Mutations in an antibody Fv against the tail terminator

Target, the tail terminator (possibly one domain of it): MPVAFTDLFNEALDDLAASLTTITGLQVVTDPRNLVAPCAFIDAPTFTVYSNNVVEMTFPIRMITLGPGNLDAQRSLLNLASKVVTKKIGVTDGRPTIALIGGSELPAYDLTITLQTQATA

Starting Fv, with heavy chain (HC) and light chain (LC) each numbered sequentially: VH: QVQLVQSGAEVKKPGASVKVSCKASGYTFTDHDISWVRQAPGQGLEWMGWINTGSGKTSYNQKLQGRVTMTTDTSTSTAYMELRSLRSDDTAVYYCARGRLLHPNSLAYWGQGTLVTVSS VL: DIVMTQSPDSLAVSLGERATINCKSSQSLFDSEKGIDLLTWYQQKPGQPPKLLIYWGDERASGVPDRFSGSGSGTDFTLTISSLQAEDVAVYYCQSYHNKRMTFGQGTKLEIK

Backbone model:
């Protein structure tokens, strides 16, 4: 990855993390080595580079909760996801999934947010 | 770390032009618009315009249209604001500023300001 | 052009008390495509550039103390400082973004009573 894209991705990641950190009771993780449940994990983006030097970035935000007790886990995930969705950061999609932390499979919910450079262009 | 460093203070006579520079560092210059904002002594903030540093597209305050030109030099990561046909009420501190990716229209980083004094 | 009007022009508030500053725009600042209000609050101390406090009407910028909050929508917005500190003495500005143009309010000077 070019150095210029690394700076861009880091700023976008920092902006998303700063926004989500304002949510009471939500632990935000951006470094996979620091994964802990329950949390919102902002993973590395996929991206598209357009010919006018615009970069569109799509970030997965993975909500992860403690297992077992399926009803409690499901409600915890829905509560966390609802808090993130009500942020005005432009969540477009959500899907239930499973996260693997330390060899354990934990209930999770993936949300999708898109950012781009030169938003005023 | 993001920095916007502006050119030094200037003294001009009415009718002249001034060109203020704003050198960006700590980020990729073409990823963010640059806005220019001025403040007359003891007065409030006045937005002058913004420039899209990637495309060169601009938007200007209508009060200043016809007298202001904003340009960039991407090779030096520098934005420029030129104000022509100066009048005494153009005496102000001139700032460049930039937003963040999430909220590009809310100015998070500001230059140190450049005092431009217009007097006879 | 949008007109941005702040009230009051100045106020004095005792330390530890609540300060409230209002901002009204002549047109709605709600961007229906993005679902946000394009209203920003800044703090400016003498000899310094403005500092970003609040974006989108109610979102606190990074590093801004919890005592600062924004509220309102559409045309009417409020900045609240819940427990005034000595370092909060400054001039406060609202700023709109509409039709690719920014407009600042006239500013509100906040002093310790």

All structures and binding effects were predicted from model-generated interfaces, not measured.

Were the binder to take on T to V at HC position 30 and D to H at HC position 33, the predicted result would be improved binding. In CDR-H1, V30 kept the backbone hydrogen bond to target Q118. H33 traded a hydrogen bond with target T120 for packing against it and a backbone hydrogen bond to Q118, while HC T28 began hydrogen bonding to target D7. The loop seemed better anchored, though neither mutation could be credited alone. This candidate became the incumbent.

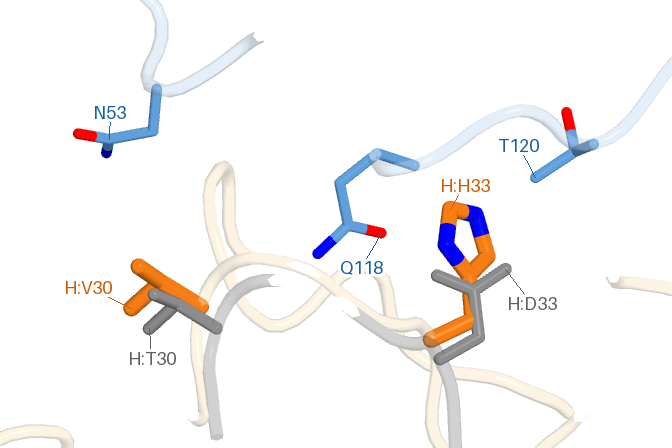
HC D to H at position 33 and T to V at position 30 near target N53, Q118 and T120, with old side chains gray, new ones orange and target residues blue. Only one of the repeated predictions is pictured each time, with dashes for its possible hydrogen bonds; only those that persist from model to model count as bonds in the text.

Model output for R to Y at HC position 98 with L to M at HC position 102 indicated severely impaired binding. In CDR-H3, R98 had formed a salt bridge with target E11, and L102 had packed against target D15 and I89, its backbone bonded to D15. The candidate could not be placed reliably, so lost charge pairing was only a plausible cause.

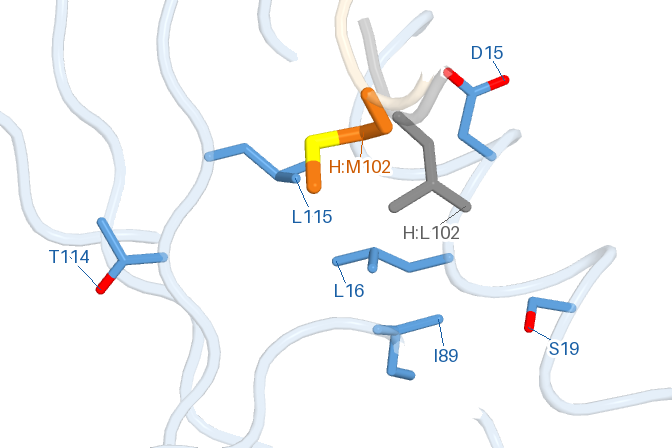
HC L to M at position 102, laid onto the incumbent's pose, near target D15, L16, S19 and I89.

The binder bearing G to P at LC position 35 and W to L at LC position 56 was predicted to stick far less well than the incumbent. G35 in CDR-L1 had only grazed target K88, whereas W56 in CDR-L2 had lain against K88 and I89. No dependable pose emerged. Leucine may have covered too little of that surface, or proline may have strained its loop.

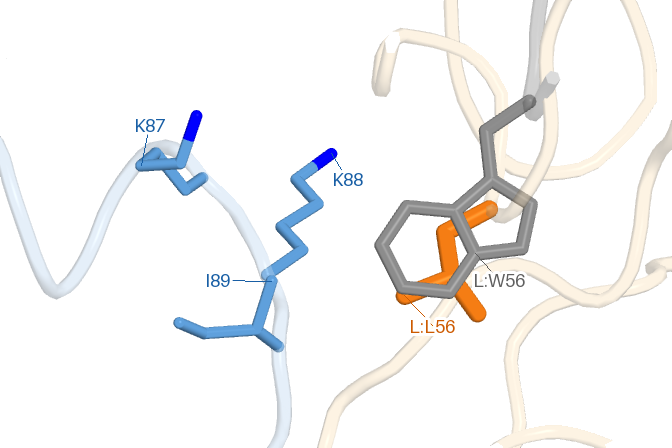
LC W to L at position 56 beside target K87, K88 and I89.

With D to H at HC position 31 and Y to T at LC position 97, the expected result was stronger binding. D31 had sat close to the like charge of target D7. H31 kept the packing on target T117 and the backbone pairing with Q118, and added packing on F5, L8 and N53. In CDR-L3, T97 gave up the tyrosine's hydrogen bond to the target T120 backbone. Relieved repulsion and a ring against hydrophobic residues offered a likely, though not isolated, explanation. Both mutations were carried into the new incumbent.

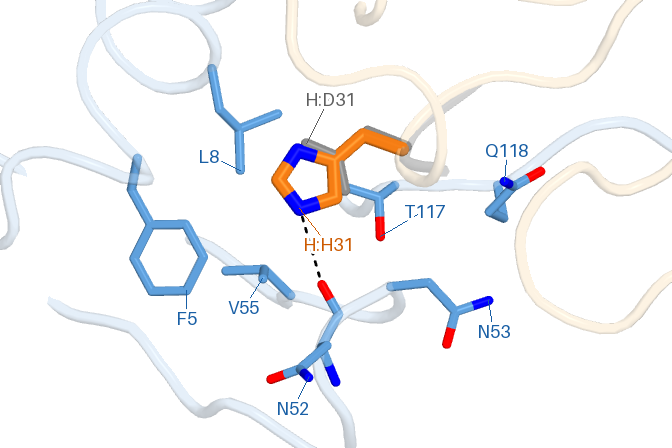
HC D to H at position 31 among target F5, L8, N53, T117 and Q118.

For H to S at HC position 31 with R to Y at HC position 100, the model gave much weaker binding. S31 still met target T117 and Q118 but no longer reached F5, L8 or N53. In CDR-H3, Y100 packed on target D15 without the arginine's salt bridge or its packing on E11, and HC T28 lost its bonds to target D7. Both the missing ring and the missing charge could have contributed.

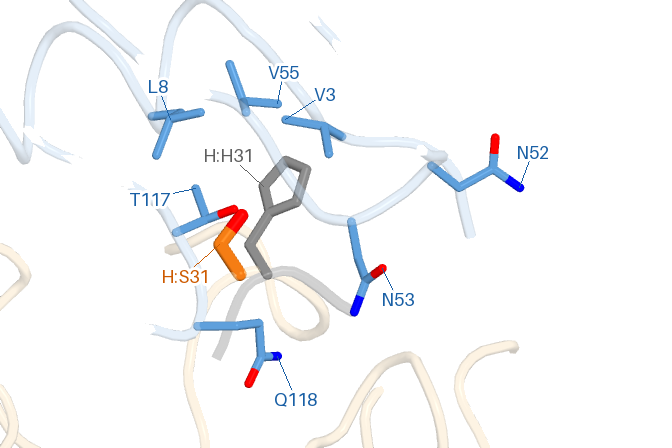
HC H to S at position 31 near target L8, N53, T117 and Q118.

A candidate carrying Y to A at HC position 27 and V to L at HC position 30 was predicted to bind about as well as the incumbent, which stayed. Position 27 only brushed target D7 with either residue. L30 lost the valine's contacts with target N53 and Q118, and HC H31 lost its backbone pairing. New contacts elsewhere, including HC S55 on target T120 and LC K100 with the A121 backbone, may have compensated.

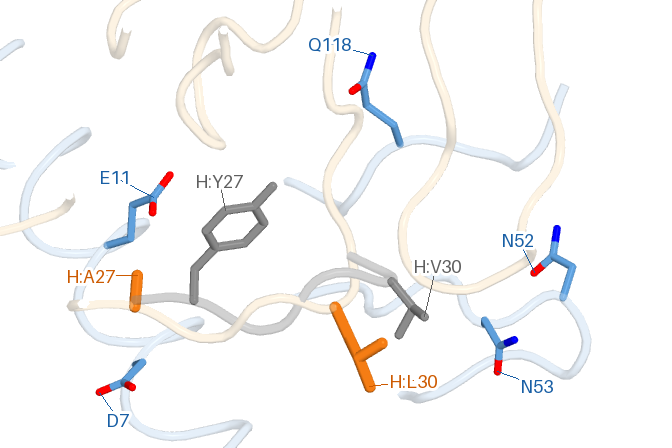
HC V to L at position 30 and Y to A at position 27 near target D7, N53 and Q118.

Were V to E at HC position 30 combined with E to Q at LC position 59, predicted binding would scarcely change. E30 packed on target N53 and bonded through its backbone to Q118 as valine had, suggesting little need for a particular side chain. In CDR-L2, Q59 replaced the salt bridge to target K87 with a hydrogen bond. The incumbent was retained.

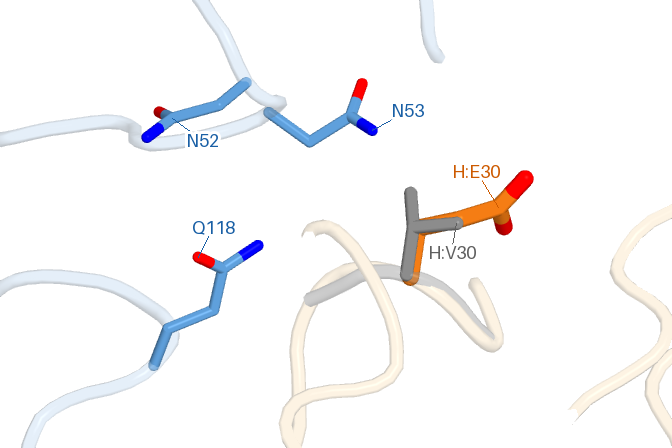
HC V to E at position 30 beside target N52, N53 and Q118.

The model's output for L to Q at HC position 101 with D to L at LC position 58 was a large loss of binding. L101 in CDR-H3 had nestled among target L8, E11, A12 and T117, with backbone bonds to E11 and D15. LC D58 had formed a salt bridge with target K88. No trustworthy pose was found, but a polar group in a largely hydrophobic site and a removed charge partner were both credible liabilities.

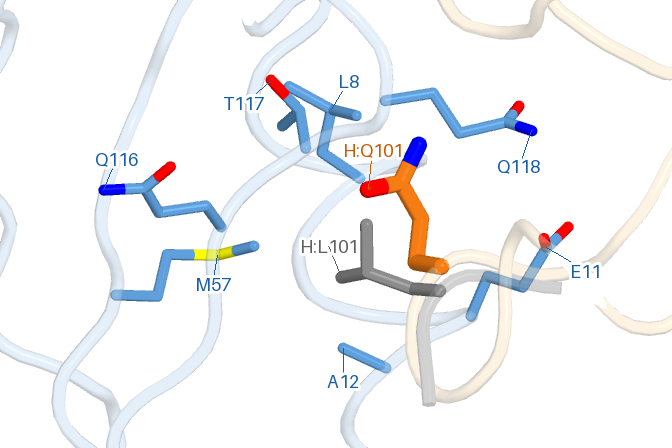
HC L to Q at position 101 among target L8, E11, A12 and T117.

The binder with H to Y at HC position 31 and H to D at HC position 33 was expected to hold the target about as well as the incumbent. Y31 covered the same target residues as histidine and also reached V55, but lost the backbone pairing with Q118. D33 restored the hydrogen bond to target T120 and gave up the Q118 contacts. Broader ring packing may have offset those losses, and neither mutation was kept.

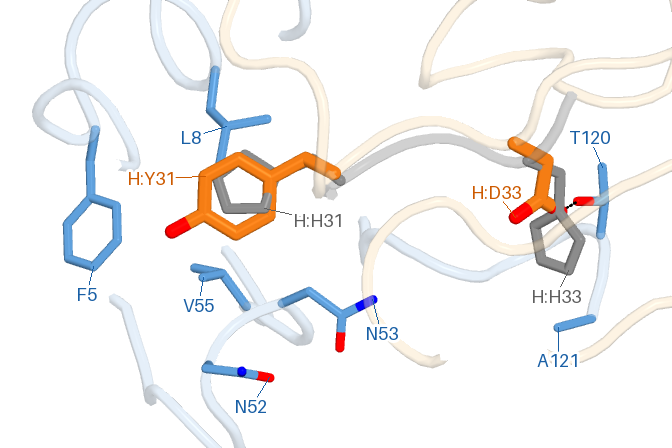
HC H to Y at position 31 and H to D at position 33 near target F5, L8, V55 and T120.

Introducing R to H at HC position 100 and L to F at HC position 101 would, by prediction, weaken binding sharply. The pose was too uncertain for new contacts to be read. Histidine, shorter and mostly neutral, would be unlikely to replace the salt bridge to target D15, and phenylalanine may have been too bulky beside target L8 and A12.

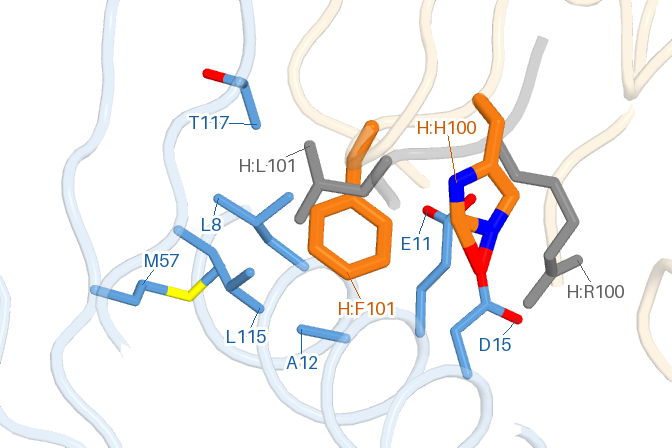
HC L to F at position 101 and R to H at position 100 near target L8, E11, A12 and D15.

Model output for N to L at HC position 52 with E to S at LC position 59 showed impaired binding. In CDR-H2, L52 extended its packing from target Q118 to T120, and HC G54 and S55 gained backbone bonds to Q118, but HC H33 lost its own bonds there. S59 made no lasting contact with target K87. Since glutamine had still reached that lysine, serine was perhaps too short.

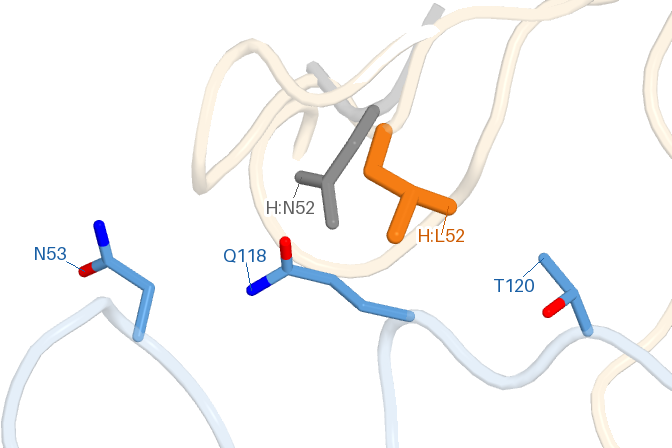
HC N to L at position 52 near target N53, Q118 and T120.

The candidate bearing G to Q at HC position 54 and P to I at HC position 104 was predicted to stick less well than the incumbent. Glycine in CDR-H2 had hardly met the target, whereas Q54 bonded to the target N52 backbone and packed on N52 and Q118. I104 in CDR-H3 added target T120 to the proline's contact with A119. However, HC V30 and H31 came off target N53 and HC H33 came off T120, so the added bulk may have displaced CDR-H1.

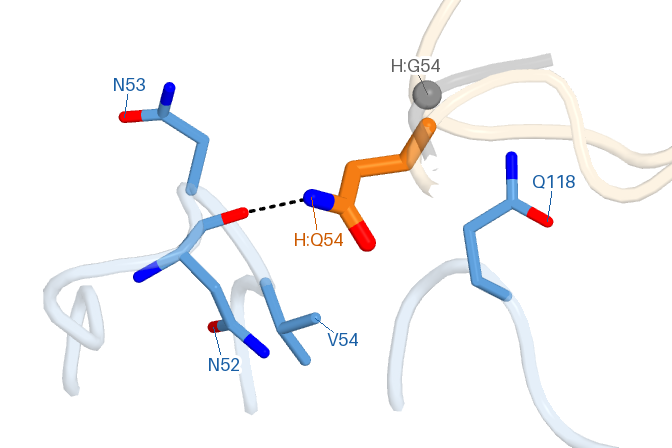
HC G to Q at position 54 beside target N52, N53 and Q118.

Were the binder given G to R at HC position 54 and N to D at HC position 105, the computed result would be a large drop in binding. R54 merely skimmed target N53 and A119, and D105 in CDR-H3 lost the asparagine's faint contact with T120 and A121. The pose shifted, costing HC V30 its hold on target N53 and Q118 and HC T28 its backbone bond to D7. Position 54 again seemed short of room, though the paired mutation left that uncertain.

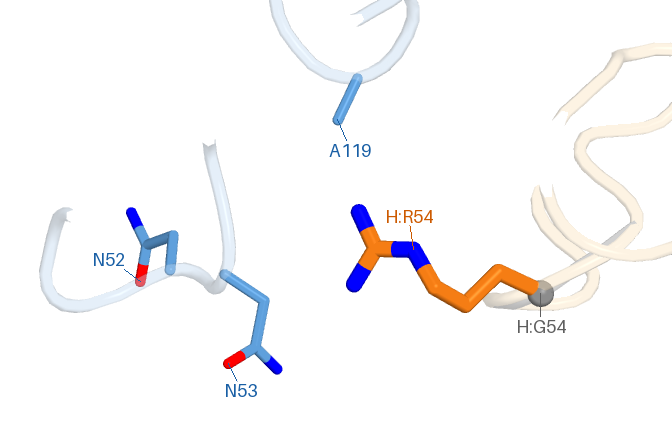
HC G to R at position 54, with the earlier binder laid onto the new pose, near target N52, N53 and A119.

For R to L at HC position 98 with K to R at LC position 100, the model indicated weaker binding. L98 lost the salt bridge to target E11 and found no replacement. In CDR-L3, R100 turned a glancing contact with target A121 into backbone pairing. HC H32 picked up a hydrogen bond to E11, apparently too little to make up for the charge, while HC T28 lost its bonds to target D7 and HC H31 left F5.

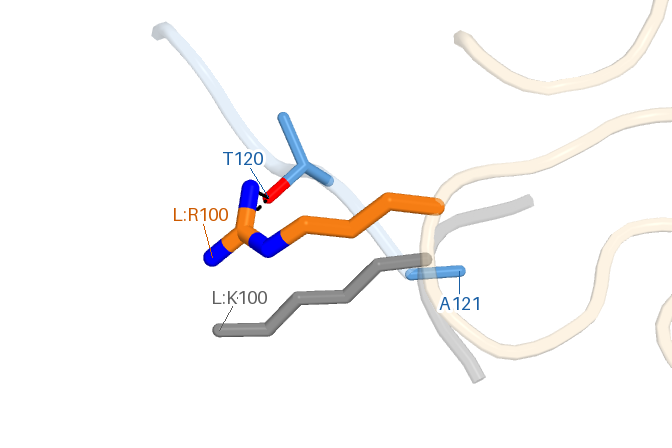
LC K to R at position 100 beside target T120 and A121.

The binder bearing T to I at HC position 53 and R to V at HC position 100 was predicted to bind far more weakly than the incumbent. In CDR-H2, I53 lacked the hydroxyl to hydrogen bond with target Q118 and made no stable contact. V100 still packed on target D15 but could not form the salt bridge, and the CDR-H1 contacts with target D7 and F5 fell away. Losing either polar anchor could have contributed.

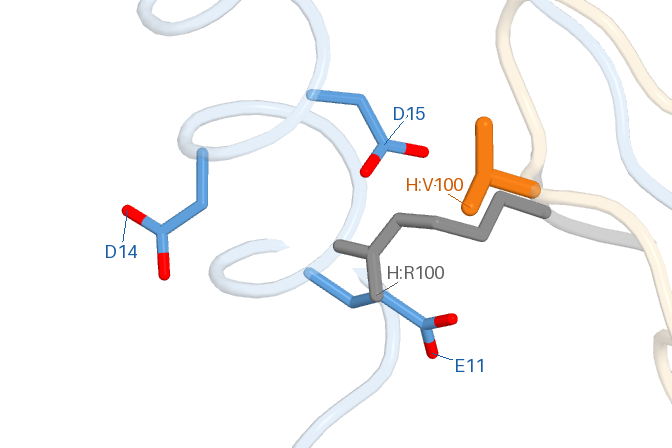
HC R to V at position 100 near target E11, D14 and D15.

The best design overall was the fourth candidate, carrying HC V30, H31 and H33 and LC T97. It was predicted to bind better than the starting Fv, with moderate confidence in the modelled interface.

Final sequence: VH: QVQLVQSGAEVKKPGASVKVSCKASGYTFVHHHISWVRQAPGQGLEWMGWINTGSGKTSYNQKLQGRVTMTTDTSTSTAYMELRSLRSDDTAVYYCARGRLLHPNSLAYWGQGTLVTVSS VL: DIVMTQSPDSLAVSLGERATINCKSSQSLFDSEKGIDLLTWYQQKPGQPPKLLIYWGDERASGVPDRFSGSGSGTDFTLTISSLQAEDVAVYYCQSTHNKRMTFGQGTKLEIK

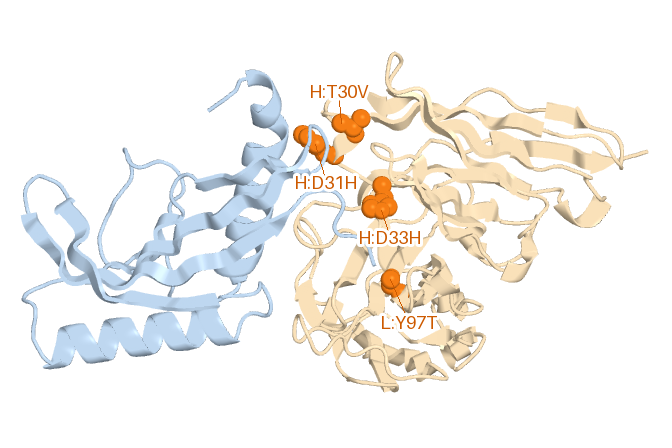
The whole final complex, with the target pale blue, the binder pale orange and side chains that differ from the start as orange spheres.

Because mutations came in pairs, the preferences at single positions remained inferences. Along the target's helix, the predictions favored arginines at HC 98 and 100 opposite E11 and D15, with leucines at HC 101 and 102 against target L8, A12 and I89. They favored a ring, histidine or tyrosine, at HC 31 over target F5 and L8, and hydrogen bonding to target Q118 from CDR-H1 and HC T53. Around target K87 and K88, they favored LC W56, an acid at LC 58, and glutamate or glutamine at LC 59. HC 27 and 30 appeared tolerant. The predictions argued against removing either arginine, putting an acid or a small residue at HC 31, making HC 101 polar or bulkier, shortening LC 59, or enlarging HC G54.